# Matching side chains to a mixed surface on a YCII-related protein

A surface that mixes hydrocarbon with charge poses two problems at once. Its nonpolar groups need covering, while any polar group that loses its water needs a new partner. This site, on a bacterial YCII-related domain-containing protein, was such a surface, assembled from helices, strands and loops.

Target sequence: MAYVYLMDNKKALNLETVKKHVQYLKKLDDLGKLVLCGPFTDYDGGMVILECKNIEEARAIAESDPFIKEGYKTFELRTLGIANKENNYGL

Starting design, a 94-residue minibinder: DRFLDDFFDAFTDSRGRDRILYLLAAYGDEEIERYIRAAERAADNGDEEAVYEALSRFIDFIRSGGYERLLRDLRKLLRFLKDDDDDYDDFFFF

Computed backbone of the complex, before any changes:
Amino acid sequence: MAYVYLMDNKKALNLETVKKHVQYLKKLDDLGKLVLCGPFTDYDGGMVILECKNIEEARAIAESDPFIKEGYKTFELRTLGIANKENNYGL
Amino acid sequence: DRFLDDFFDAFTDSRGRDRILYLLAAYGDEEIERYIRAAERAADNGDEEAVYEALSRFIDFIRSGGYERLLRDLRKLLRFLKDDDDDYDDFFFF
């Protein structure tokens, strides 16, 4: 089970907050909690895919992200069922 | 200056500003930070002329300061943000 927070833009970013966000992502990665992340190239915002215990932890992680905590972006949380060749894409 | 005009257009757009700031964050340079902070303040105040002037000074700085890789990357990003044609390089920033 993976958890995804989808971010959307709320107010204009600044370089200081971008640096904080990158450090936060590195921290998540060091803890083994970051699966994949990136900005959308054809939409505003981006997403972060997490491997963590449960939805409550995923929400706490999203709410602690400097982009969200400091009000630059809003987020929606999604729970993602993993489909890949190991589980025959959920069949 | 087409480069400056493209930079201004991108920086005054919410999506473009995000992507430019992601790129600049990778360079961790105090001088870069100082120039961009002026542009950020001007944009936040709605002072488009001040944004244009701040970005012009930033371009002059990176051109004269030996930031060739940054200049190259920024040109590529601005083309990507402006262009809906098929020849995109992937720009992936975090």

All structures and binding effects described here came from prediction, and none from laboratory measurement.

The target offered nonpolar Leu13, Leu15, Val18, Pro39 and Phe67 alongside polar Asn9 and Asn14 and charged Lys19, Asp44 and Lys73. The binder met them mainly with its second and third helices and its C-terminal tail. Each step mutated the template, meaning the best design so far, and was judged against it.

## 1. Binder Arg19 and Glu33

Alanine in place of Arg19, with lysine in place of Glu33, was predicted to be strongly deleterious. In the template, Arg19 of helix 2 hydrogen-bonded to the backbone of target Phe40 and lay against Thr41. Glu33 of helix 3 touched target Leu15 and formed a salt bridge with Lys19. The variant could not be placed reliably on the target. Lost reach and a reversed charge were both plausible causes, and the starting design was kept.

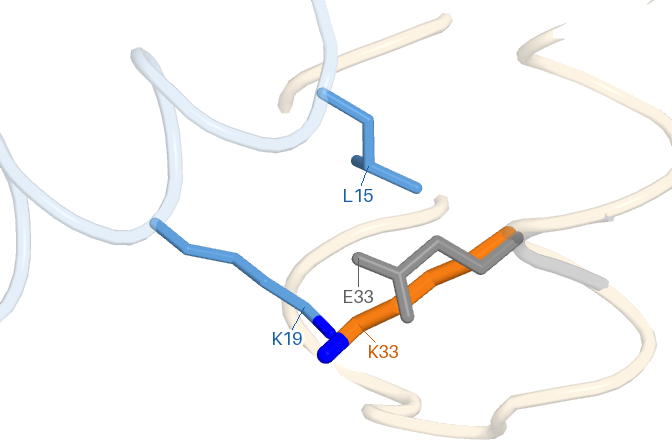
Lysine in place of Glu33, laid onto the earlier pose near target Leu15 and Lys19, with the old side chain gray, the new one orange and target residues blue. Dashes in these pictures mark polar contacts in a single prediction; the text follows the consensus of the predictions, so the two can differ.

## 2. Binder Gly28

With glutamate in place of Gly28, computed binding went up. The glycine, in a loop, had no lasting contact, and the glutamate only grazed target Lys26. Elsewhere, binder Ala25 gained packing against target Val18, and binder Glu33 against target Lys19. An acid near a lysine may have helped, as may a less flexible loop. This variant became the template.

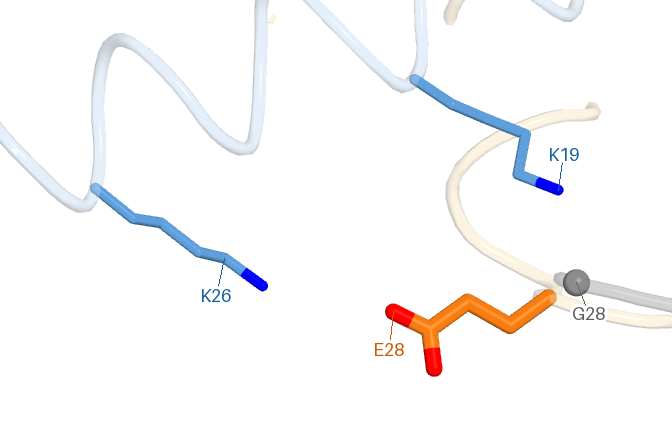
Glutamate in place of Gly28, with target Lys19 and Lys26.

## 3. Binder Leu21 and Phe93

Isoleucine in place of Leu21 and histidine in place of Phe93 gave a poorer predicted binder, which was discarded. Leu21, in helix 2, had rested on target Leu13, Asn14 and Leu15, whereas isoleucine met Asn14 and Val18. The pose shifted, making some new contacts but breaking the hydrogen bond from binder Ser14 to target Asn9. Neither residue at tail position 93 held a contact, so isoleucine's branching close to the backbone was the likelier, though unproven, cause.

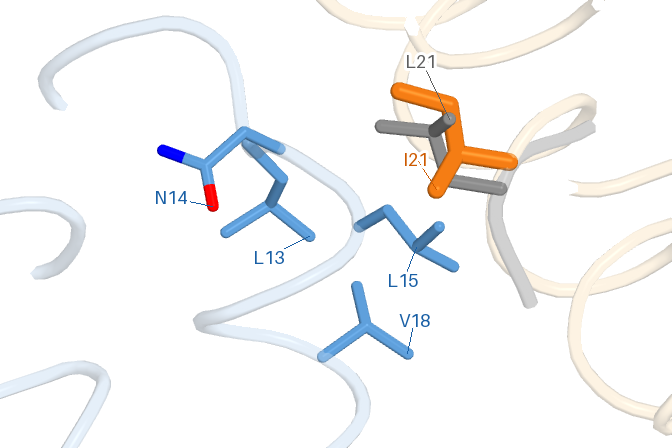
Isoleucine in place of Leu21, with target Leu13, Asn14, Leu15 and Val18.

## 4. Binder Glu33 and Glu40

Glycine in place of Glu33, together with proline in place of Glu40, sharply reduced predicted binding. Glu40, also in helix 3, had packed against target Asn14 and hydrogen-bonded to the backbone of Leu15. Neither replacement could supply a carboxylate for that bond or for the bridge to target Lys19, and both tend to destabilize helices. No dependable pose emerged, and the template stood.

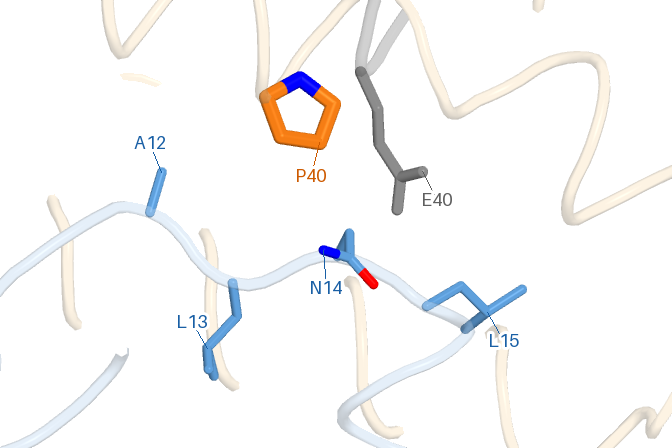
Proline in place of Glu40, with target Ala12, Leu13, Asn14 and Leu15.

## 5. Binder Arg15 and Arg37

Valine in place of Arg15, with methionine in place of Arg37, was predicted to be beneficial. In this template, Arg15 of helix 2 had leaned on target Tyr43, and valine touched both Tyr43 and Asp44. Position 37, in helix 3, had no persistent contact before or after. The small packing gain did not clearly explain the result, and neither mutation could be credited alone. Both were carried forward.

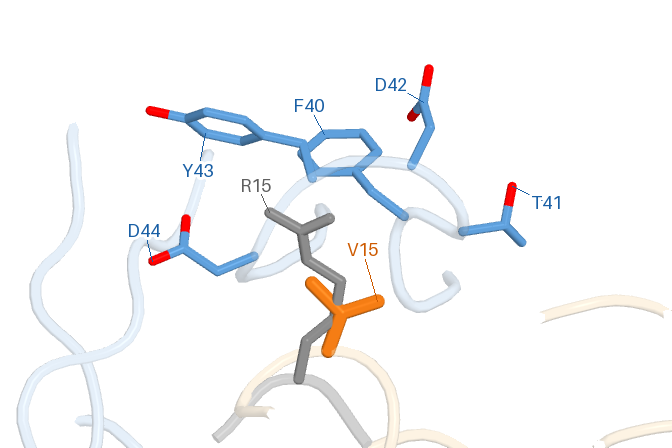
Valine in place of Arg15, beside the target loop from Phe40 to Asp44.

## 6. Binder Ala38

Glutamate in place of Ala38 left predicted binding essentially unchanged. Neither side chain at this helix 3 position engaged the target, so the added charge presumably had little to attract or repel. The template kept its alanine.

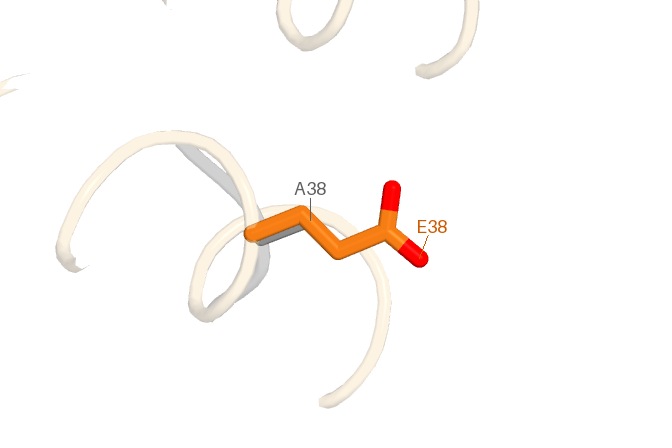
Glutamate in place of Ala38, with no target residue near enough to draw.

## 7. Binder Glu33 and Glu40

Tryptophan in place of Glu33 and leucine in place of Glu40 were predicted to be very harmful. The model found no convincing arrangement for the complex. Although both glutamates had lain by the nonpolar target Leu15, hydrophobic replacements could neither pair with target Lys19 nor accept a backbone hydrogen bond. Extra bulk apparently did not compensate, and the pair was dropped.

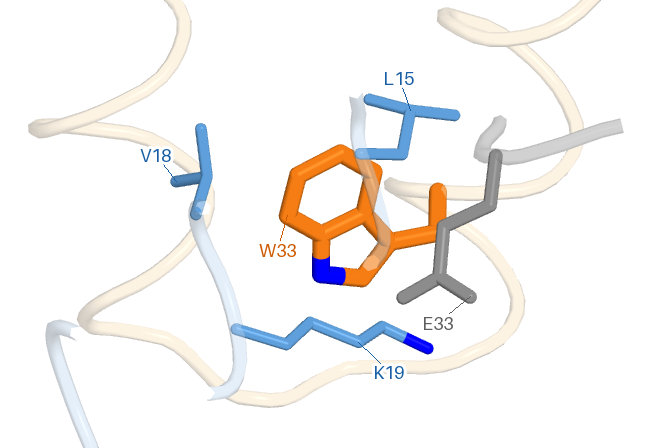
Tryptophan in place of Glu33, with target Leu15, Val18 and Lys19.

## 8. Binder Arg17 and Glu40

Computed binding went down steeply with lysine in place of Arg17 and arginine in place of Glu40. Arg17, in helix 2, had hydrogen-bonded to the backbone of target Leu13, close to Glu40's bond with Leu15. The variant had no trustworthy pose and was rejected. Lysine preserved the charge at position 17, while arginine turned an acceptor into a donor at position 40, but either could have mattered.

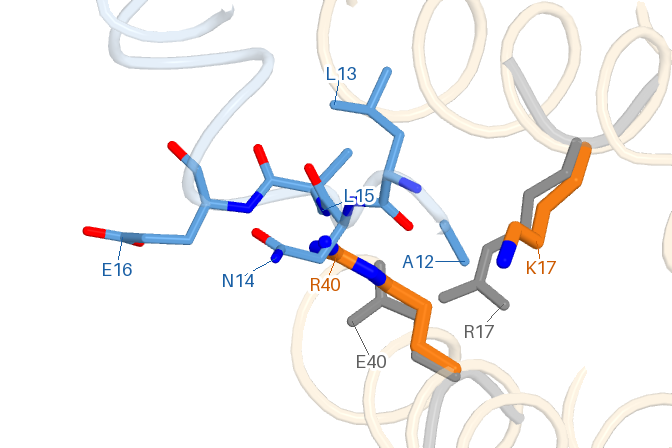
Arginine in place of Glu40 and lysine in place of Arg17, laid onto the earlier pose beside target Ala12 through Glu16.

## 9. Binder Ala25 and Glu33

Asparagine in place of Ala25, combined with arginine in place of Glu33, made a far poorer predicted binder. Its position on the target was uncertain. In the template's pose, a polar amide would have replaced the helix 2 methyl group resting on target Val18, and a positive charge would have faced target Lys19. Either mismatch might have sufficed, and neither mutation was kept.

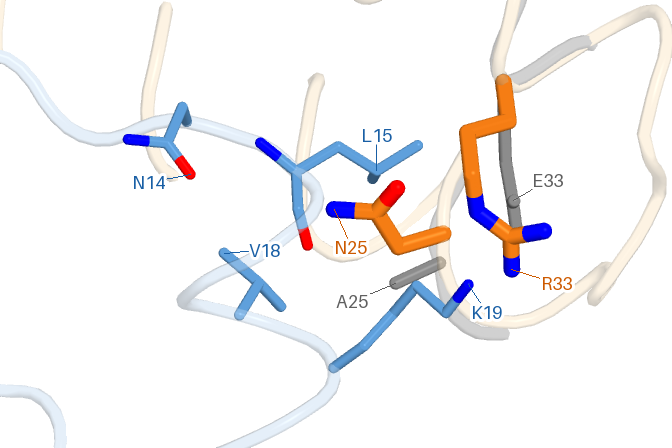
Arginine in place of Glu33 and asparagine in place of Ala25, laid onto the earlier pose near target Asn14, Leu15, Val18 and Lys19.

## 10. Binder Arg19 and Glu40

Tyrosine in place of Arg19 and aspartate in place of Glu40 greatly reduced predicted binding. Arg19 by now touched only target Pro39, and tyrosine added Thr41. Aspartate preserved the packing on target Asn14 and the bond to the Leu15 backbone, while binder Leu21 also reached target Val18. These contacts did not explain the loss. The shorter acid may have strained the fit, or the tyrosine hydroxyl may have been poorly accommodated. The template was retained.

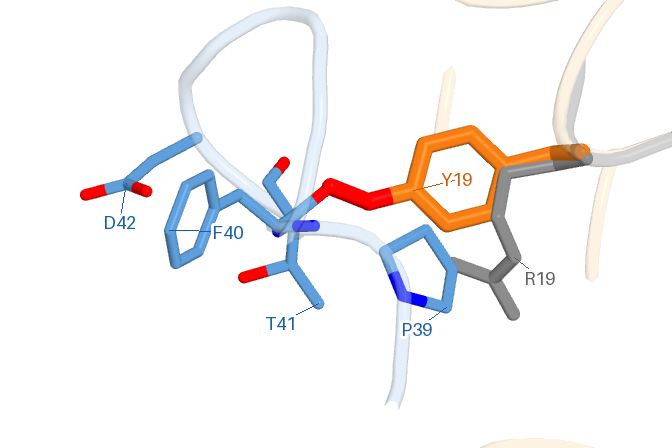
Tyrosine in place of Arg19, with target Pro39, Phe40, Thr41 and Asp42.

## 11. Binder Tyr22 and Glu33

Threonine in place of Tyr22, with aspartate in place of Glu33, was predicted to be severely deleterious and was not adopted. From helix 2, Tyr22 had spanned target Val18, His21, Pro39 and Phe67, whereas threonine merely brushed Val18. Aspartate kept the contact with target Leu15 and the salt bridge to Lys19, although it no longer packed against that lysine. The missing ring seemed the larger loss.

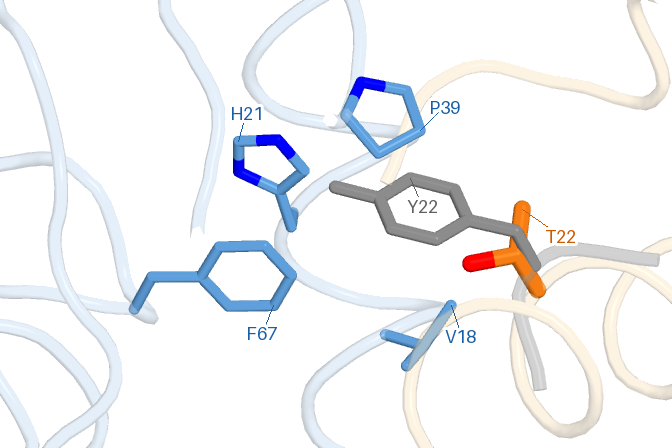
Threonine in place of Tyr22, with target Val18, His21, Pro39 and Phe67.

## 12. Binder Tyr22

Phenylalanine in place of Tyr22 was predicted to be neutral. The ring still met target Val18, His21 and Phe67, losing only Pro39. This single mutation suggested that the hydroxyl added little and that the ring did most of the work. Tyrosine stayed in the template.

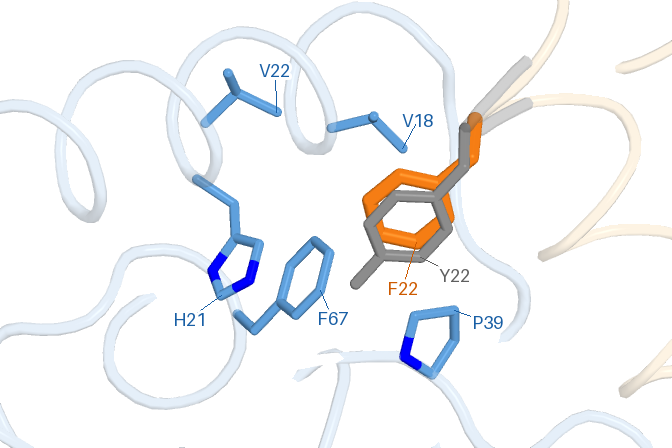
Phenylalanine in place of Tyr22, with target Val18, His21, Val22, Pro39 and Phe67.

## 13. Binder Ser14 and Asp18

With glutamate in place of Ser14 and asparagine in place of Asp18, computed binding went down markedly. Both original helix 2 residues had hydrogen-bonded to target Asn9, and Asp18 also touched target Leu13 and paired with Lys73. No credible pose remained. Glutamate may have crowded the serine's space, while asparagine removed a charge, but the effects could not be separated. The variant was set aside.

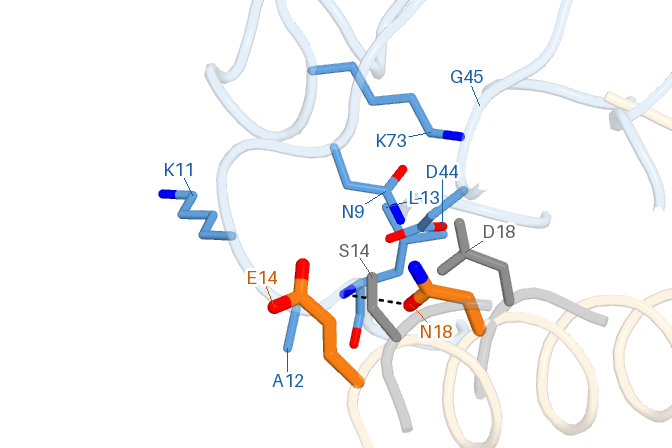
Asparagine in place of Asp18 and glutamate in place of Ser14, with target residues including Asn9, Leu13 and Lys73.

## 14. Binder Arg17

Lysine in place of Arg17, this time alone, was predicted to be highly harmful. Lysine kept the hydrogen bond to the backbone of target Leu13. However, binder Asp18 lost its packing on Leu13, and binder Ala25 lost target Val18, which binder Leu21 now touched. These modest changes hardly accounted for so large a fall. Arginine's broad, flat guanidinium group may have seated the helix in a way that charge alone could not, and it was retained.

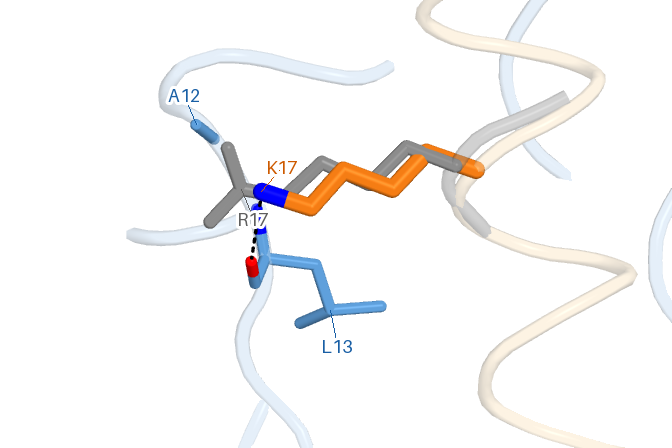
Lysine in place of Arg17, with target Ala12 and Leu13.

## 15. Binder Val15 and Tyr22

Tyrosine in place of Val15 and tryptophan in place of Tyr22 reduced predicted binding. The new tyrosine kept target Tyr43 and Asp44 and bonded to the Thr41 backbone, while binder Arg19 regained its bond to the backbone of target Phe40. Tryptophan held target His21 and Phe67 but lost Val18 and Pro39. A poorer fit of the larger ring may have outweighed the added hydrogen bonds. The template did not change.

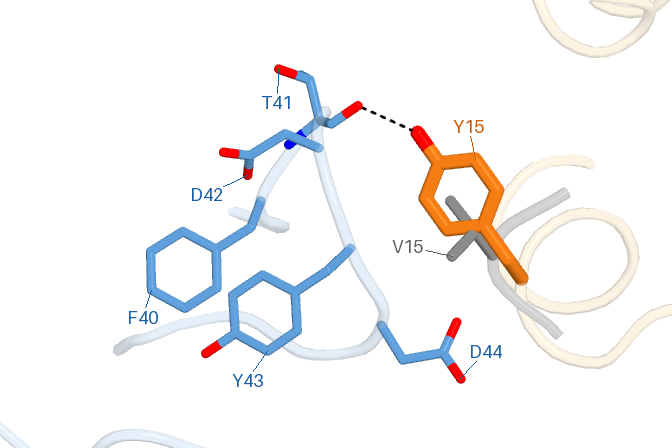
Tyrosine in place of Val15, beside target Phe40 through Asp44.

## 16. Binder Glu40

Serine in place of Glu40 produced a much poorer predicted binder. The complex could not be modelled with confidence, so glutamate stayed. Serine was probably too short to cover target Asn14 and reach the Leu15 backbone. This isolated the position's importance, and a need for both length and a carboxylate would fit the earlier results with proline, leucine, arginine and aspartate.

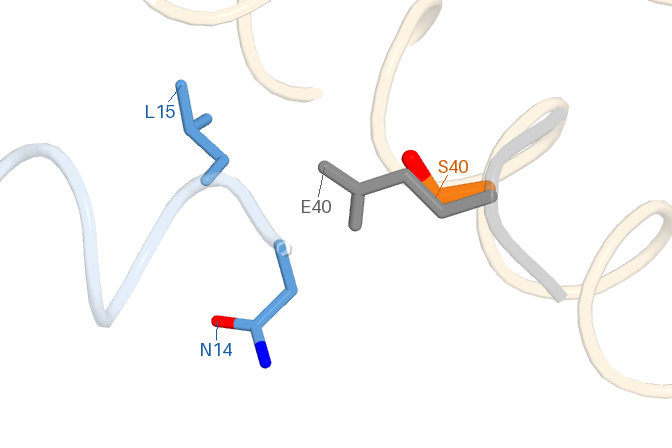
Serine in place of Glu40, with target Asn14 and Leu15.

## 17. Binder Asp18 and Glu33

Threonine in place of Asp18, with aspartate in place of Glu33, was predicted to be harmless, though it brought no gain and was not kept. Threonine still touched target Leu13 but gave up the bonds to Asn9 and Lys73. Aspartate maintained the bridge to target Lys19, and minor packing shifted elsewhere. Asp18's polar contacts thus appeared dispensable here, which cast suspicion on the Ser14 mutation in step 13. The tolerance of Asp33 likewise pointed to the lost ring in step 11.

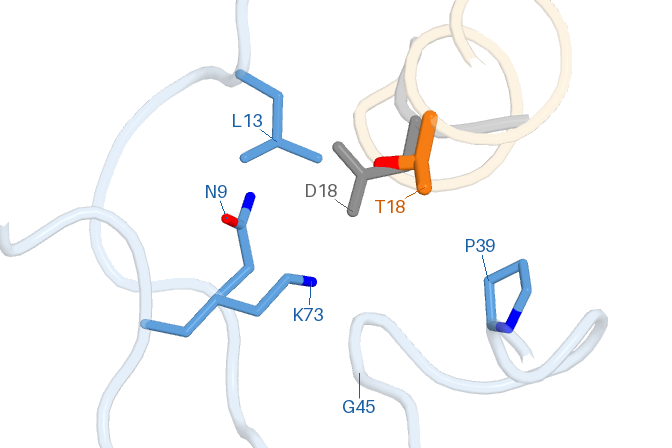
Threonine in place of Asp18, with target Asn9, Leu13, Pro39, Gly45 and Lys73.

## 18. Binder Val15 and Arg19

Arginine in place of Val15 and phenylalanine in place of Arg19 greatly improved predicted binding. The restored arginine exchanged valine's packing on target Tyr43 and Asp44 for a hydrogen bond to the Thr41 backbone. Phenylalanine covered target Pro39 and Thr41, where arginine had touched only Pro39. Binder Tyr22 gained target Leu13, and binder Phe94 gained target Cys37 and Gly38.

A nonpolar ring plausibly suited the proline surface, yet tyrosine had made the same contacts in step 10, with a different partner mutation and the opposite outcome. Credit therefore belonged to the pair, which entered the template.

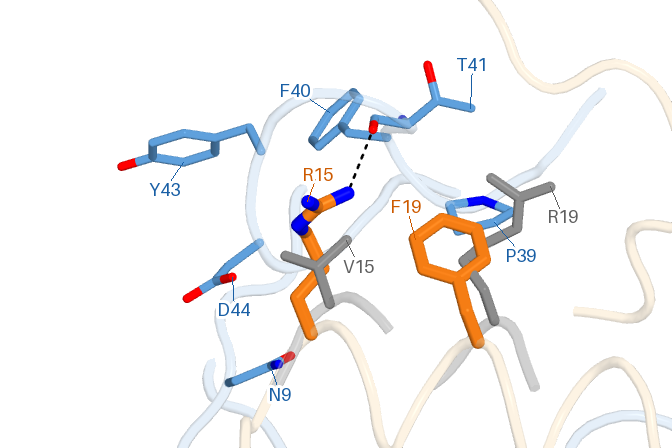
Arginine in place of Val15 and phenylalanine in place of Arg19, with target residues including Pro39, Thr41, Tyr43 and Asp44.

## What the predictions favored

The design from step 18 was the best overall, a far better predicted binder than the start, with a confidently modelled interface. It differed from the start at Phe19, Glu28 and Met37.

Final sequence: DRFLDDFFDAFTDSRGRDFILYLLAAYEDEEIERYIMAAERAADNGDEEAVYEALSRFIDFIRSGGYERLLRDLRKLLRFLKDDDDDYDDFFFF

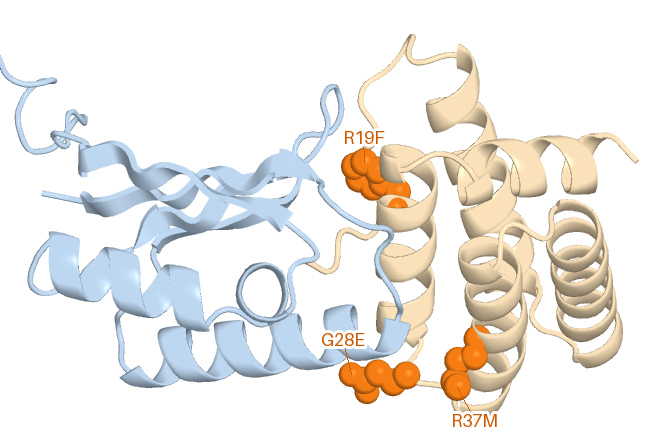
The whole final complex, with the target pale blue, the binder pale orange and the side chains that differ from the start as orange spheres.

The predictions favored nonpolar cover from helix 2. Binder position 22 suited tyrosine or phenylalanine over target Val18 and Phe67, and Leu21 fitted along target Leu13 to Leu15. Binder Phe19 on target Pro39 and Thr41 was favored in company with Arg15. Binder Phe94, never mutated, covered a further patch around target Cys37 to Pro39.

The favored polar groups were specific. Binder Arg17 and Glu40 held the target backbone at Leu13 and Leu15, and each suffered when replaced alone. An acid of either length at binder position 33 suited target Lys19, and glutamate helped at binder position 28, near target Lys26. Binder Ser14 seemed worth preserving beside target Asn9, whereas positions 18 and 38 allowed some freedom.

The predictions argued against lysine at binder position 17 and any tested substitute for Glu40. On the weaker evidence of paired mutations, they also disfavored isoleucine at 21, threonine or tryptophan at 22, and any loss or reversal of the negative charge at 33.